# Shaping a minibinder against NifW

The target is the nitrogenase-stabilizing/protective protein NifW from Exiguobacterium: MDKSYFEGHEALIADVYRSFTRQFHALPTHRRTKRQLRNLAFSVIRQARPTYEERTVLYAYFAEFFRAVEEGQDEEIAFYKQIAQ

The starting design is a minibinder of 93 residues: SAPSVETLERIFELIKKVEDPQERARLALKLFSLMFQAVDEAVEEVKRKGSSSAREEIKRIIALGKRVAKASGLSPHAAEFLLEALDQEVRSV

Backbone model:
């Protein structure tokens, strides 16, 4: 994924990532499955009422972030967290 | 208003000719945003009118999304996530 695609969307990504993190920590541990985390991302994105382009950027962001976490790619994880600051 | 499915298909044929995989992926993301718009509008038409032509358009857009995902230069994770998002838009009809 060309990481320049996220340029110009950092504030949007940060807002949505913060809401995702807050709601993730409110979940009981037994509800923190991979499927439930994906559903949470869809829910949080929808709550932000993004334009169609913004929605697509957010989907790409969470897909790449979840991939980086699943693969244990520490430098990529740090990169995606820094976008969301 | 959203592009027709025929317009979306023409855009995909142009994207397939792009040699740079990163540029192809960037354009594929833009095409997905147009597909989300087209699907949302078709879903509303089905809900409002029960339109059989709108149901057929939804099926064509979903089929197109699968083709775009395969040929896009997107990572498998991004492609899967975008396809699931598109499918969620149609579940209500």
């Amino acid at each position: 994924m060309d990481k320049s695609y996220f340029e110009g969307h950092e504030a949007l990504i940060a807002d949505v990532y913060r809401s995702f993190t807050r709601q993730f920590h409110a979940l009981p541990t037994h509800r923190r499955t991979k499927r439930q985390l994906r559903n949470l991302a869809f829910s949080v994105i929808r709550q932000a009422r993004p334009t169609y382009e913004e929605r697509t950027v957010l989907y790409a962001y969470f897909a790449e972030f979840f991939r980086a976490v699943e693969e244990g790619q520490d430098e990529e994880i740090a990169f995606y967290k820094q976008i969301a600051q | 208003s959203a592009p027709s499915v025929e317009t979306l298909e023409r855009i995909f044929e142009l994207i397939k000719k792009v040699e740079d995989p990163q540029e192809r992926a960037r354009l594929a993301l833009k095409l997905f945003s147009l597909m989300f718009q087209a699907v949302d509008e078709a879903v509303e038409e089905v809900k409002r009118k029960g339109s059989s032509s709108a149901r057929e358009e939804i099926k064509r857009i979903i089929a197109l999304g699968k083709r775009v995902a395969k040929a896009s230069g997107l990572s498998p994770h991004a492609a899967e996530f975008l396809l699931e998002a598109l499918d969620q838009e149609v579940r209500s009809v």

The site on NifW is mostly helical. The binder's helix 2 lies against target residues Tyr52, Glu53, Arg55 and Thr56 and reaches the target's N-terminus. Helix 4 covers target Arg38, Phe42 and the stretch from Tyr59 to Arg67, while the loop before it passes target Glu64.

All structures and binding effects described here are computed predictions, not measurements. Each mutant is compared with the parent sequence, meaning the best design so far, and its replacements carry forward only if it comes out ahead.

## The rim near the target's N-terminus

Gln22Met replaces a helix 2 glutamine that rests against target Asp2. The change is predicted to be neutral. Methionine keeps that contact, suggesting that the amide is dispensable. A salt bridge between binder Lys30 and target Glu53 disappears at no evident net cost.

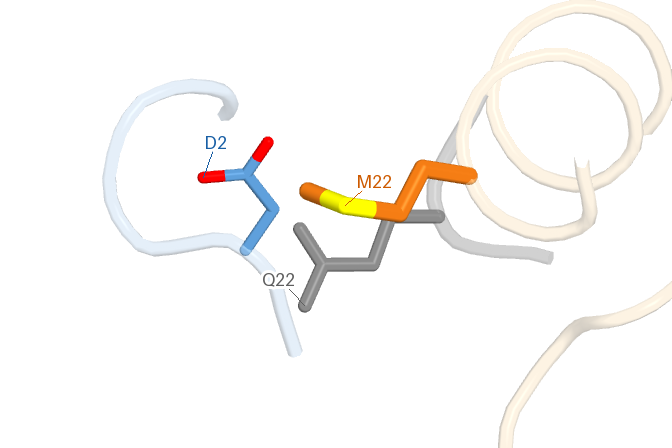
Gln22Met beside target Asp2, with the old side chain in gray, the new one in orange and target residues in blue. Each close-up shows one of several predicted models, with close polar atoms joined by dashes; a bond that most other predictions lack is treated as absent in the text.

On helix 4, Ala78Asn enlarges a residue that only grazes target Met1, Ala63 and Glu64. Predicted affinity is essentially unchanged. Asparagine also brushes target Ala60, but its contacts stay marginal, and new polar links elsewhere bring no overall advantage.

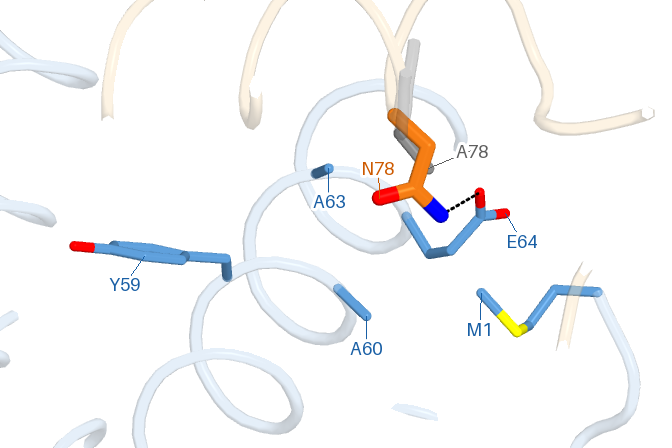
Ala78Asn with target Met1, Tyr59, Ala60, Ala63 and Glu64.

## Helix 2 beside Tyr52

Ser33Tyr puts an aromatic ring in place of a small binder residue lying against target Tyr52. It comes out behind in the prediction. The binder shifts, and its Tyr33 settles on target Ala60. Binder Leu29 loses target Tyr5 and Thr56, and the Lys30 salt bridge breaks. The ring is probably too large for the original arrangement.

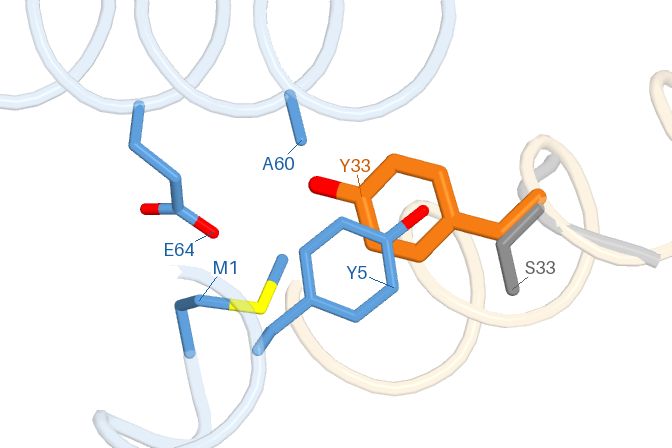
Ser33Tyr with target Met1, Tyr5, Ala60 and Glu64, the old binder overlaid on the new pose.

The next mutant pairs Ser33Tyr with Gln37Leu, changing neighbors that both touch target Tyr52. Predicted affinity decreases. The binder shifts again with the same losses, and Leu37 hardly reaches Tyr52, so the leucine does not appear to compensate for the ring.

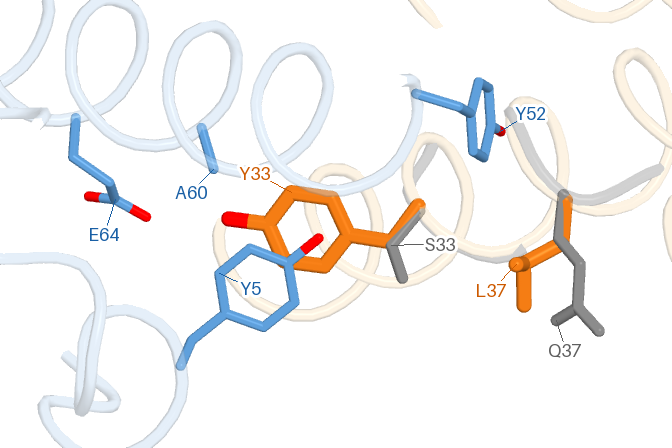
Ser33Tyr and Gln37Leu with target Tyr5, Tyr52, Ala60 and Glu64, the old binder overlaid on the new pose.

Ser33Thr adds a methyl group to the same serine beside target Tyr52. This is predicted to be beneficial, and Thr33 enters the parent sequence. Threonine keeps the Tyr52 contact, touches target Glu53 and hydrogen-bonds to target Thr56, while binder His77 gains a hydrogen bond to target Glu70. A small branched side chain seems to fill the space and position its hydroxyl without displacing the helix.

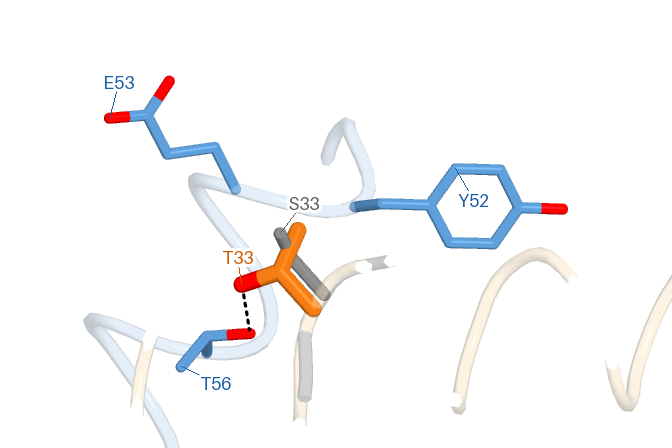
Ser33Thr with target Tyr52, Glu53 and Thr56.

## Helix 4 and the loop before it

Glu89Val swaps an acid that forms a salt bridge with target Arg55 for a short hydrophobic residue. The mutant scores below the parent sequence in the prediction. Valine makes only glancing contact with Arg55 and apparently offers nothing in exchange for the charge pair.

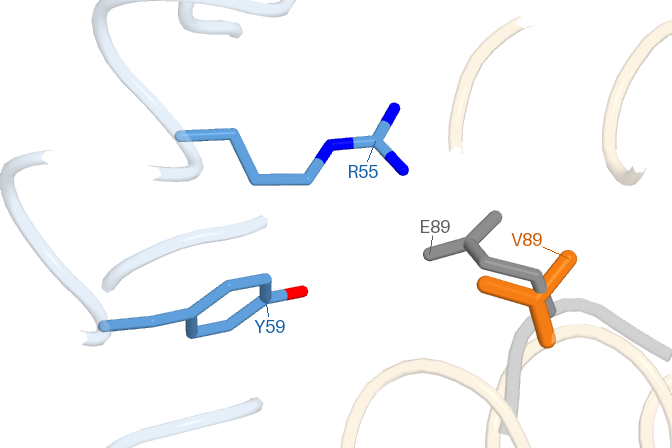
Glu89Val with target Arg55 and Tyr59.

Phe81Asn and Glu89Arg arrive together. Binder Phe81 nestles among target Arg38, Phe42, Tyr59, Phe62, Ala63 and Phe66, while Glu89 pairs with Arg55. Predicted affinity decreases sharply. Asn81 hydrogen-bonds to the Tyr59 backbone but retains close packing only with Phe42 and Ala63, and Arg89 brings positive charge near Arg55. An underfilled pocket and charge repulsion are both plausible causes, and this mutant cannot separate them.

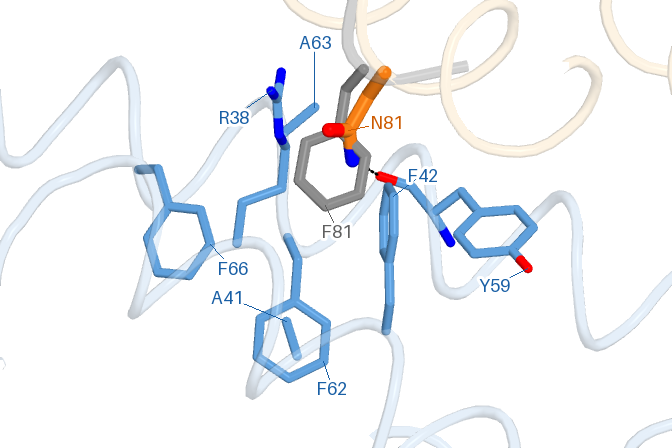
Phe81Asn among target Arg38, Phe42, Tyr59, Phe62, Ala63 and Phe66.

Gln88Arg with Glu89Gly changes a glutamine lying on target Phe42 and the acid paired with target Arg55. The pair comes out ahead in the prediction, and both join the parent sequence. Arg88 stays on Phe42 and adds a hydrogen bond to target Asn39, while Gly89 makes no lasting contact. Arginine's reach may help, though neither replacement is tested alone. The salt bridge at position 89 is evidently expendable in this combination.

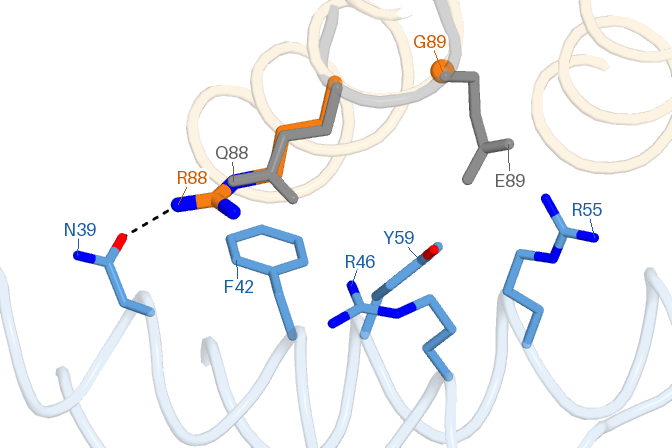
Gln88Arg and Glu89Gly with target Asn39, Phe42, Arg46, Arg55 and Tyr59.

In the binder's loop, Ser75Asp replaces a serine that hydrogen-bonds to target Glu64. It is predicted to be deleterious. Aspartate gains a salt bridge with target Arg67, and binder Glu84 recovers one with target Arg38 that the starting design had. However, Asp75 also sits close to Glu64, and trading a hydrogen bond for repulsion probably outweighs those gains.

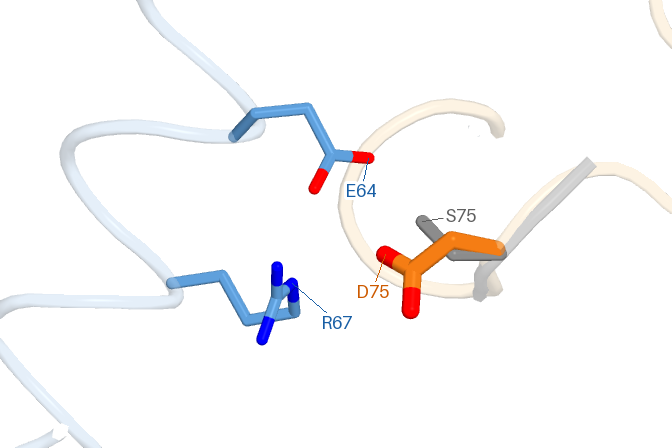
Ser75Asp with target Glu64 and Arg67.

Arg88Lys keeps the positive charge on the residue touching target Asn39 and Phe42. Predicted affinity decreases. Lysine still lies on Phe42 but lacks the Asn39 hydrogen bond, although the Glu84 salt bridge appears again. Charge alone seems not to be what this position needs.

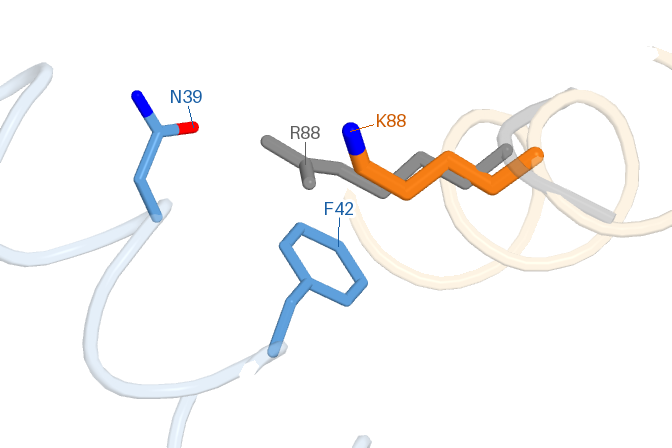
Arg88Lys with target Asn39 and Phe42.

Ala85Val enlarges a binder residue set against target Phe42 and Tyr59. It falls far behind in the prediction. Valine touches the same rings, but binder Phe36 and Leu82 both lose their packing against Tyr59. The extra bulk may act as a wedge that spoils its neighbors' fit.

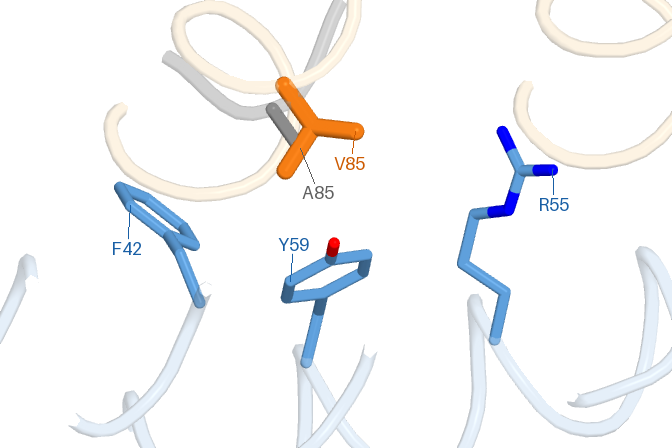
Ala85Val with target Phe42, Arg55 and Tyr59.

## Around Tyr52, Tyr59 and the flanks

Back on helix 2, Gln37Trp places a large ring where glutamine touches target Tyr52. The predicted effect is neutral, so glutamine stays. Tryptophan meets the same tyrosine and finds no new partner, suggesting that its extra surface goes unused.

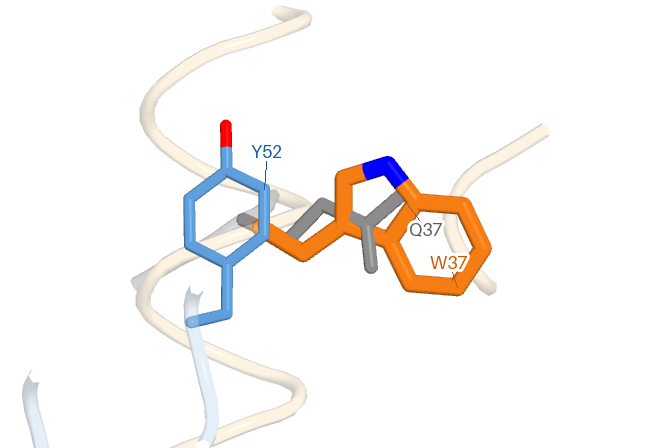
Gln37Trp beside target Tyr52.

Phe36Asn replaces a binder ring that spans target Tyr52, Arg55, Thr56 and Tyr59. This is predicted to be strongly deleterious. Asparagine only skims Tyr52, Arg55 and Tyr59. A short polar side chain presumably cannot cover the surface that phenylalanine buries.

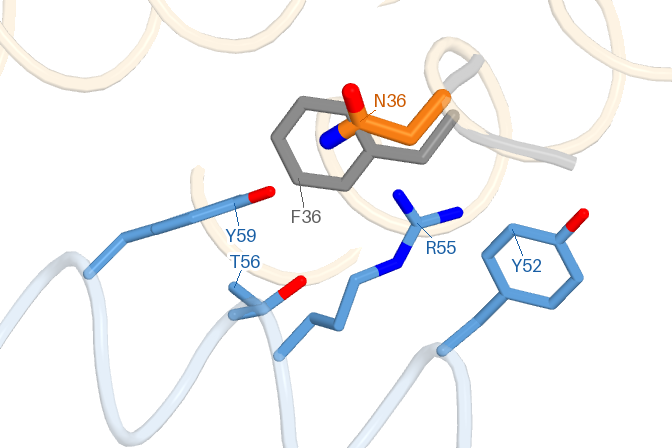
Phe36Asn with target Tyr52, Arg55, Thr56 and Tyr59.

Glu80Leu, at a residue that just brushes target Arg38, is combined with Arg88Lys, at the contact with target Asn39 and Phe42. The mutant scores below the parent sequence in the prediction. Leu80 finds no stable partner, and the Glu84 salt bridge returns. This time Lys88 keeps the Asn39 hydrogen bond, so losing that bond cannot explain both lysine results. Arginine's flat guanidinium group may simply suit this surface better, though Leu80 could also contribute here.

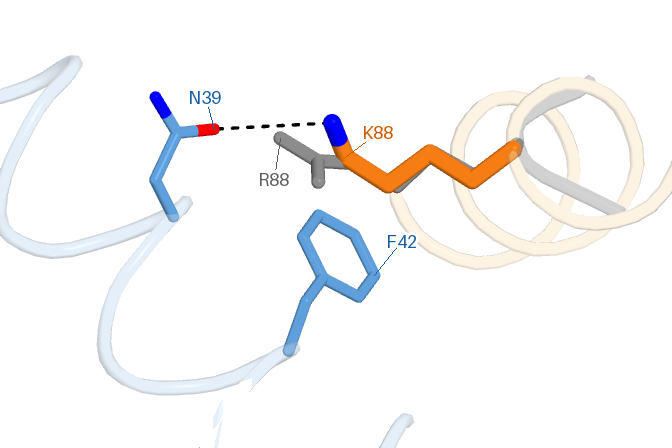
Arg88Lys in the double mutant, with target Asn39 and Phe42.

Phe36Tyr adds a hydroxyl to the ring between target Tyr52 and Tyr59. It comes with Asp40His, which replaces an acid that hydrogen-bonds to Tyr52 and forms a salt bridge with target Arg55. Predicted affinity decreases. Tyr36 packs only against Tyr59, while His40 touches Tyr52 without either polar link. The losses at either position could be responsible.

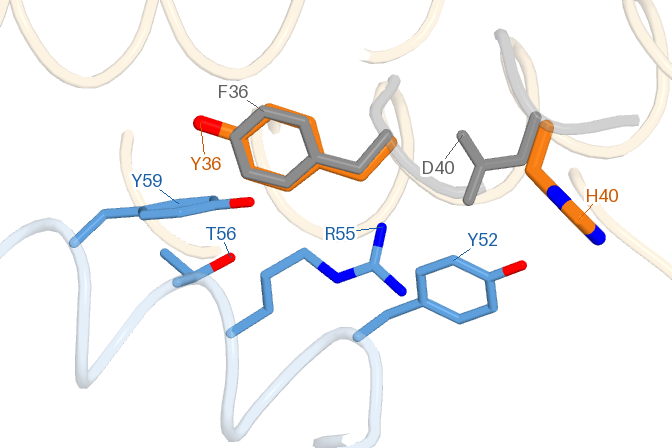
Phe36Tyr and Asp40His with target Tyr52, Arg55, Thr56 and Tyr59.

Arg26His alters a helix 2 residue with no persistent target contact. The prediction puts it level with the parent sequence, which keeps its arginine. Histidine does settle against target Asp2 and Tyr5, and the contacts do not explain why this brings no gain.

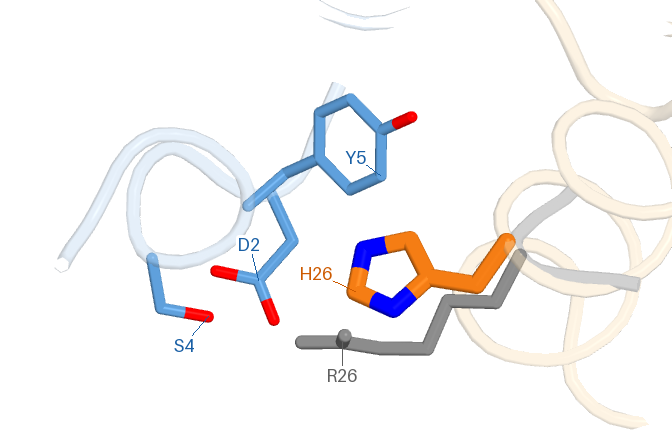
Arg26His with target Asp2, Ser4 and Tyr5.

Phe36Arg puts a long, charged side chain in place of the ring covering target Tyr52, Arg55, Thr56 and Tyr59. Predicted affinity drops steeply. Arginine hydrogen-bonds to Tyr59 but gives up the packing and lies near the like-charged Arg55. Together with the asparagine result, this suggests a need for a broad nonpolar side chain here.

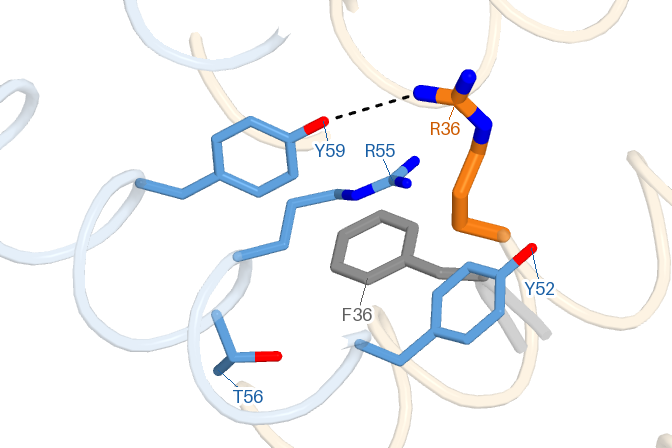
Phe36Arg with target Tyr52, Arg55, Thr56 and Tyr59.

## The Tyr5 patch and the Phe42 face

Leu29Pro is paired with Phe81Tyr. Binder Leu29 touches target Met1, Tyr5 and Thr56, and Phe81 sits among target Arg38, Phe42, Tyr59, Ala63 and Phe66. The mutant scores far below the parent sequence in the prediction. Pro29 keeps only Tyr5, while Tyr81 hydrogen-bonds to the Arg38 backbone but loses Phe66. Proline may distort helix 2, and the hydroxyl may fit the pocket poorly, but their separate effects are unknown.

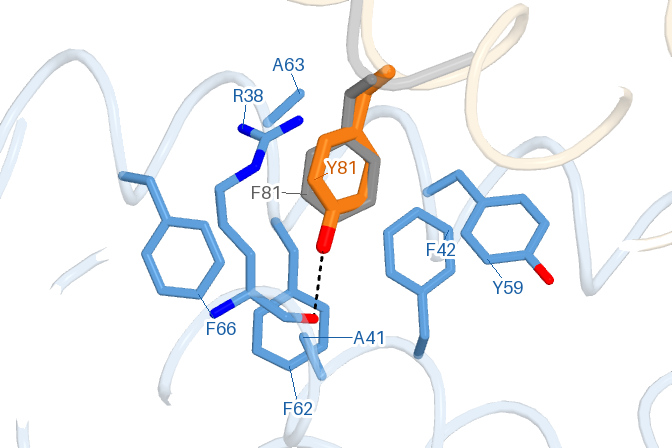
Phe81Tyr among target Arg38, Phe42, Tyr59, Phe62, Ala63 and Phe66.

Ala85Gly removes the methyl group that meets target Phe42 and Tyr59. Predicted affinity increases, and glycine is kept. Gly85 makes only faint contact with the rings, and binder Glu84 regains its salt bridge with target Arg38. That bridge also appears in mutants that fall behind, so it is unlikely to be the whole explanation. Given the valine result, a reasonable inference is that space is tight and less bulk lets helix 4 seat more comfortably.

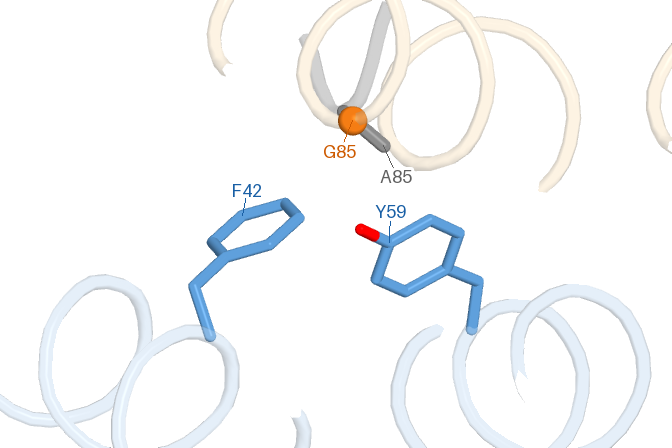
Ala85Gly with target Phe42 and Tyr59.

## The whole interface

The best design carries Ser33Thr, Ala85Gly, Gln88Arg and Glu89Gly: SAPSVETLERIFELIKKVEDPQERARLALKLFTLMFQAVDEAVEEVKRKGSSSAREEIKRIIALGKRVAKASGLSPHAAEFLLEGLDRGVRSV

It comes out far ahead of the starting design in the prediction, and its interface is modelled with confidence.

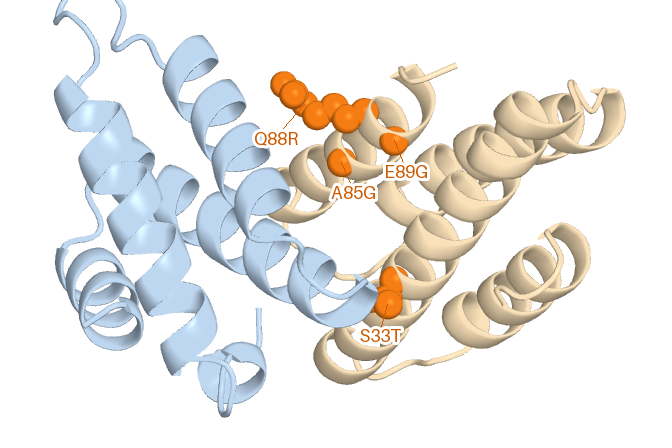
The final complex, with the target in pale blue, the binder in pale orange and side chains that differ from the start as orange spheres.

Against NifW, the predictions favor a binder anchored by phenylalanines. Binder Phe36 spans target Tyr52 and Tyr59, and Phe81 fills the pocket lined by target Phe42, Tyr59, Phe62 and Phe66. The evidence is firmer for Phe36, since Phe81 changes only in double mutants. The same caution applies to keeping the binder's hydrophobic Leu29 and its Asp40, which pairs with target Arg55.

Beside these anchors, the predictions prefer small side chains: threonine at binder position 33, within hydrogen-bonding reach of target Thr56, and glycine at 85. At the edges they favor serine at 75 next to target Glu64, and arginine at 88 against target Asn39 and Phe42, accompanied by glycine at 89. Binder positions 22, 26, 37 and 78 tolerate the single replacements tried.

The predictions argue against bulk at 33 or 85, polar or charged replacements at 36, and like charges near target Arg55 or Glu64. On this surface, a new hydrogen bond or salt bridge is not expected to make up for disturbed aromatic packing.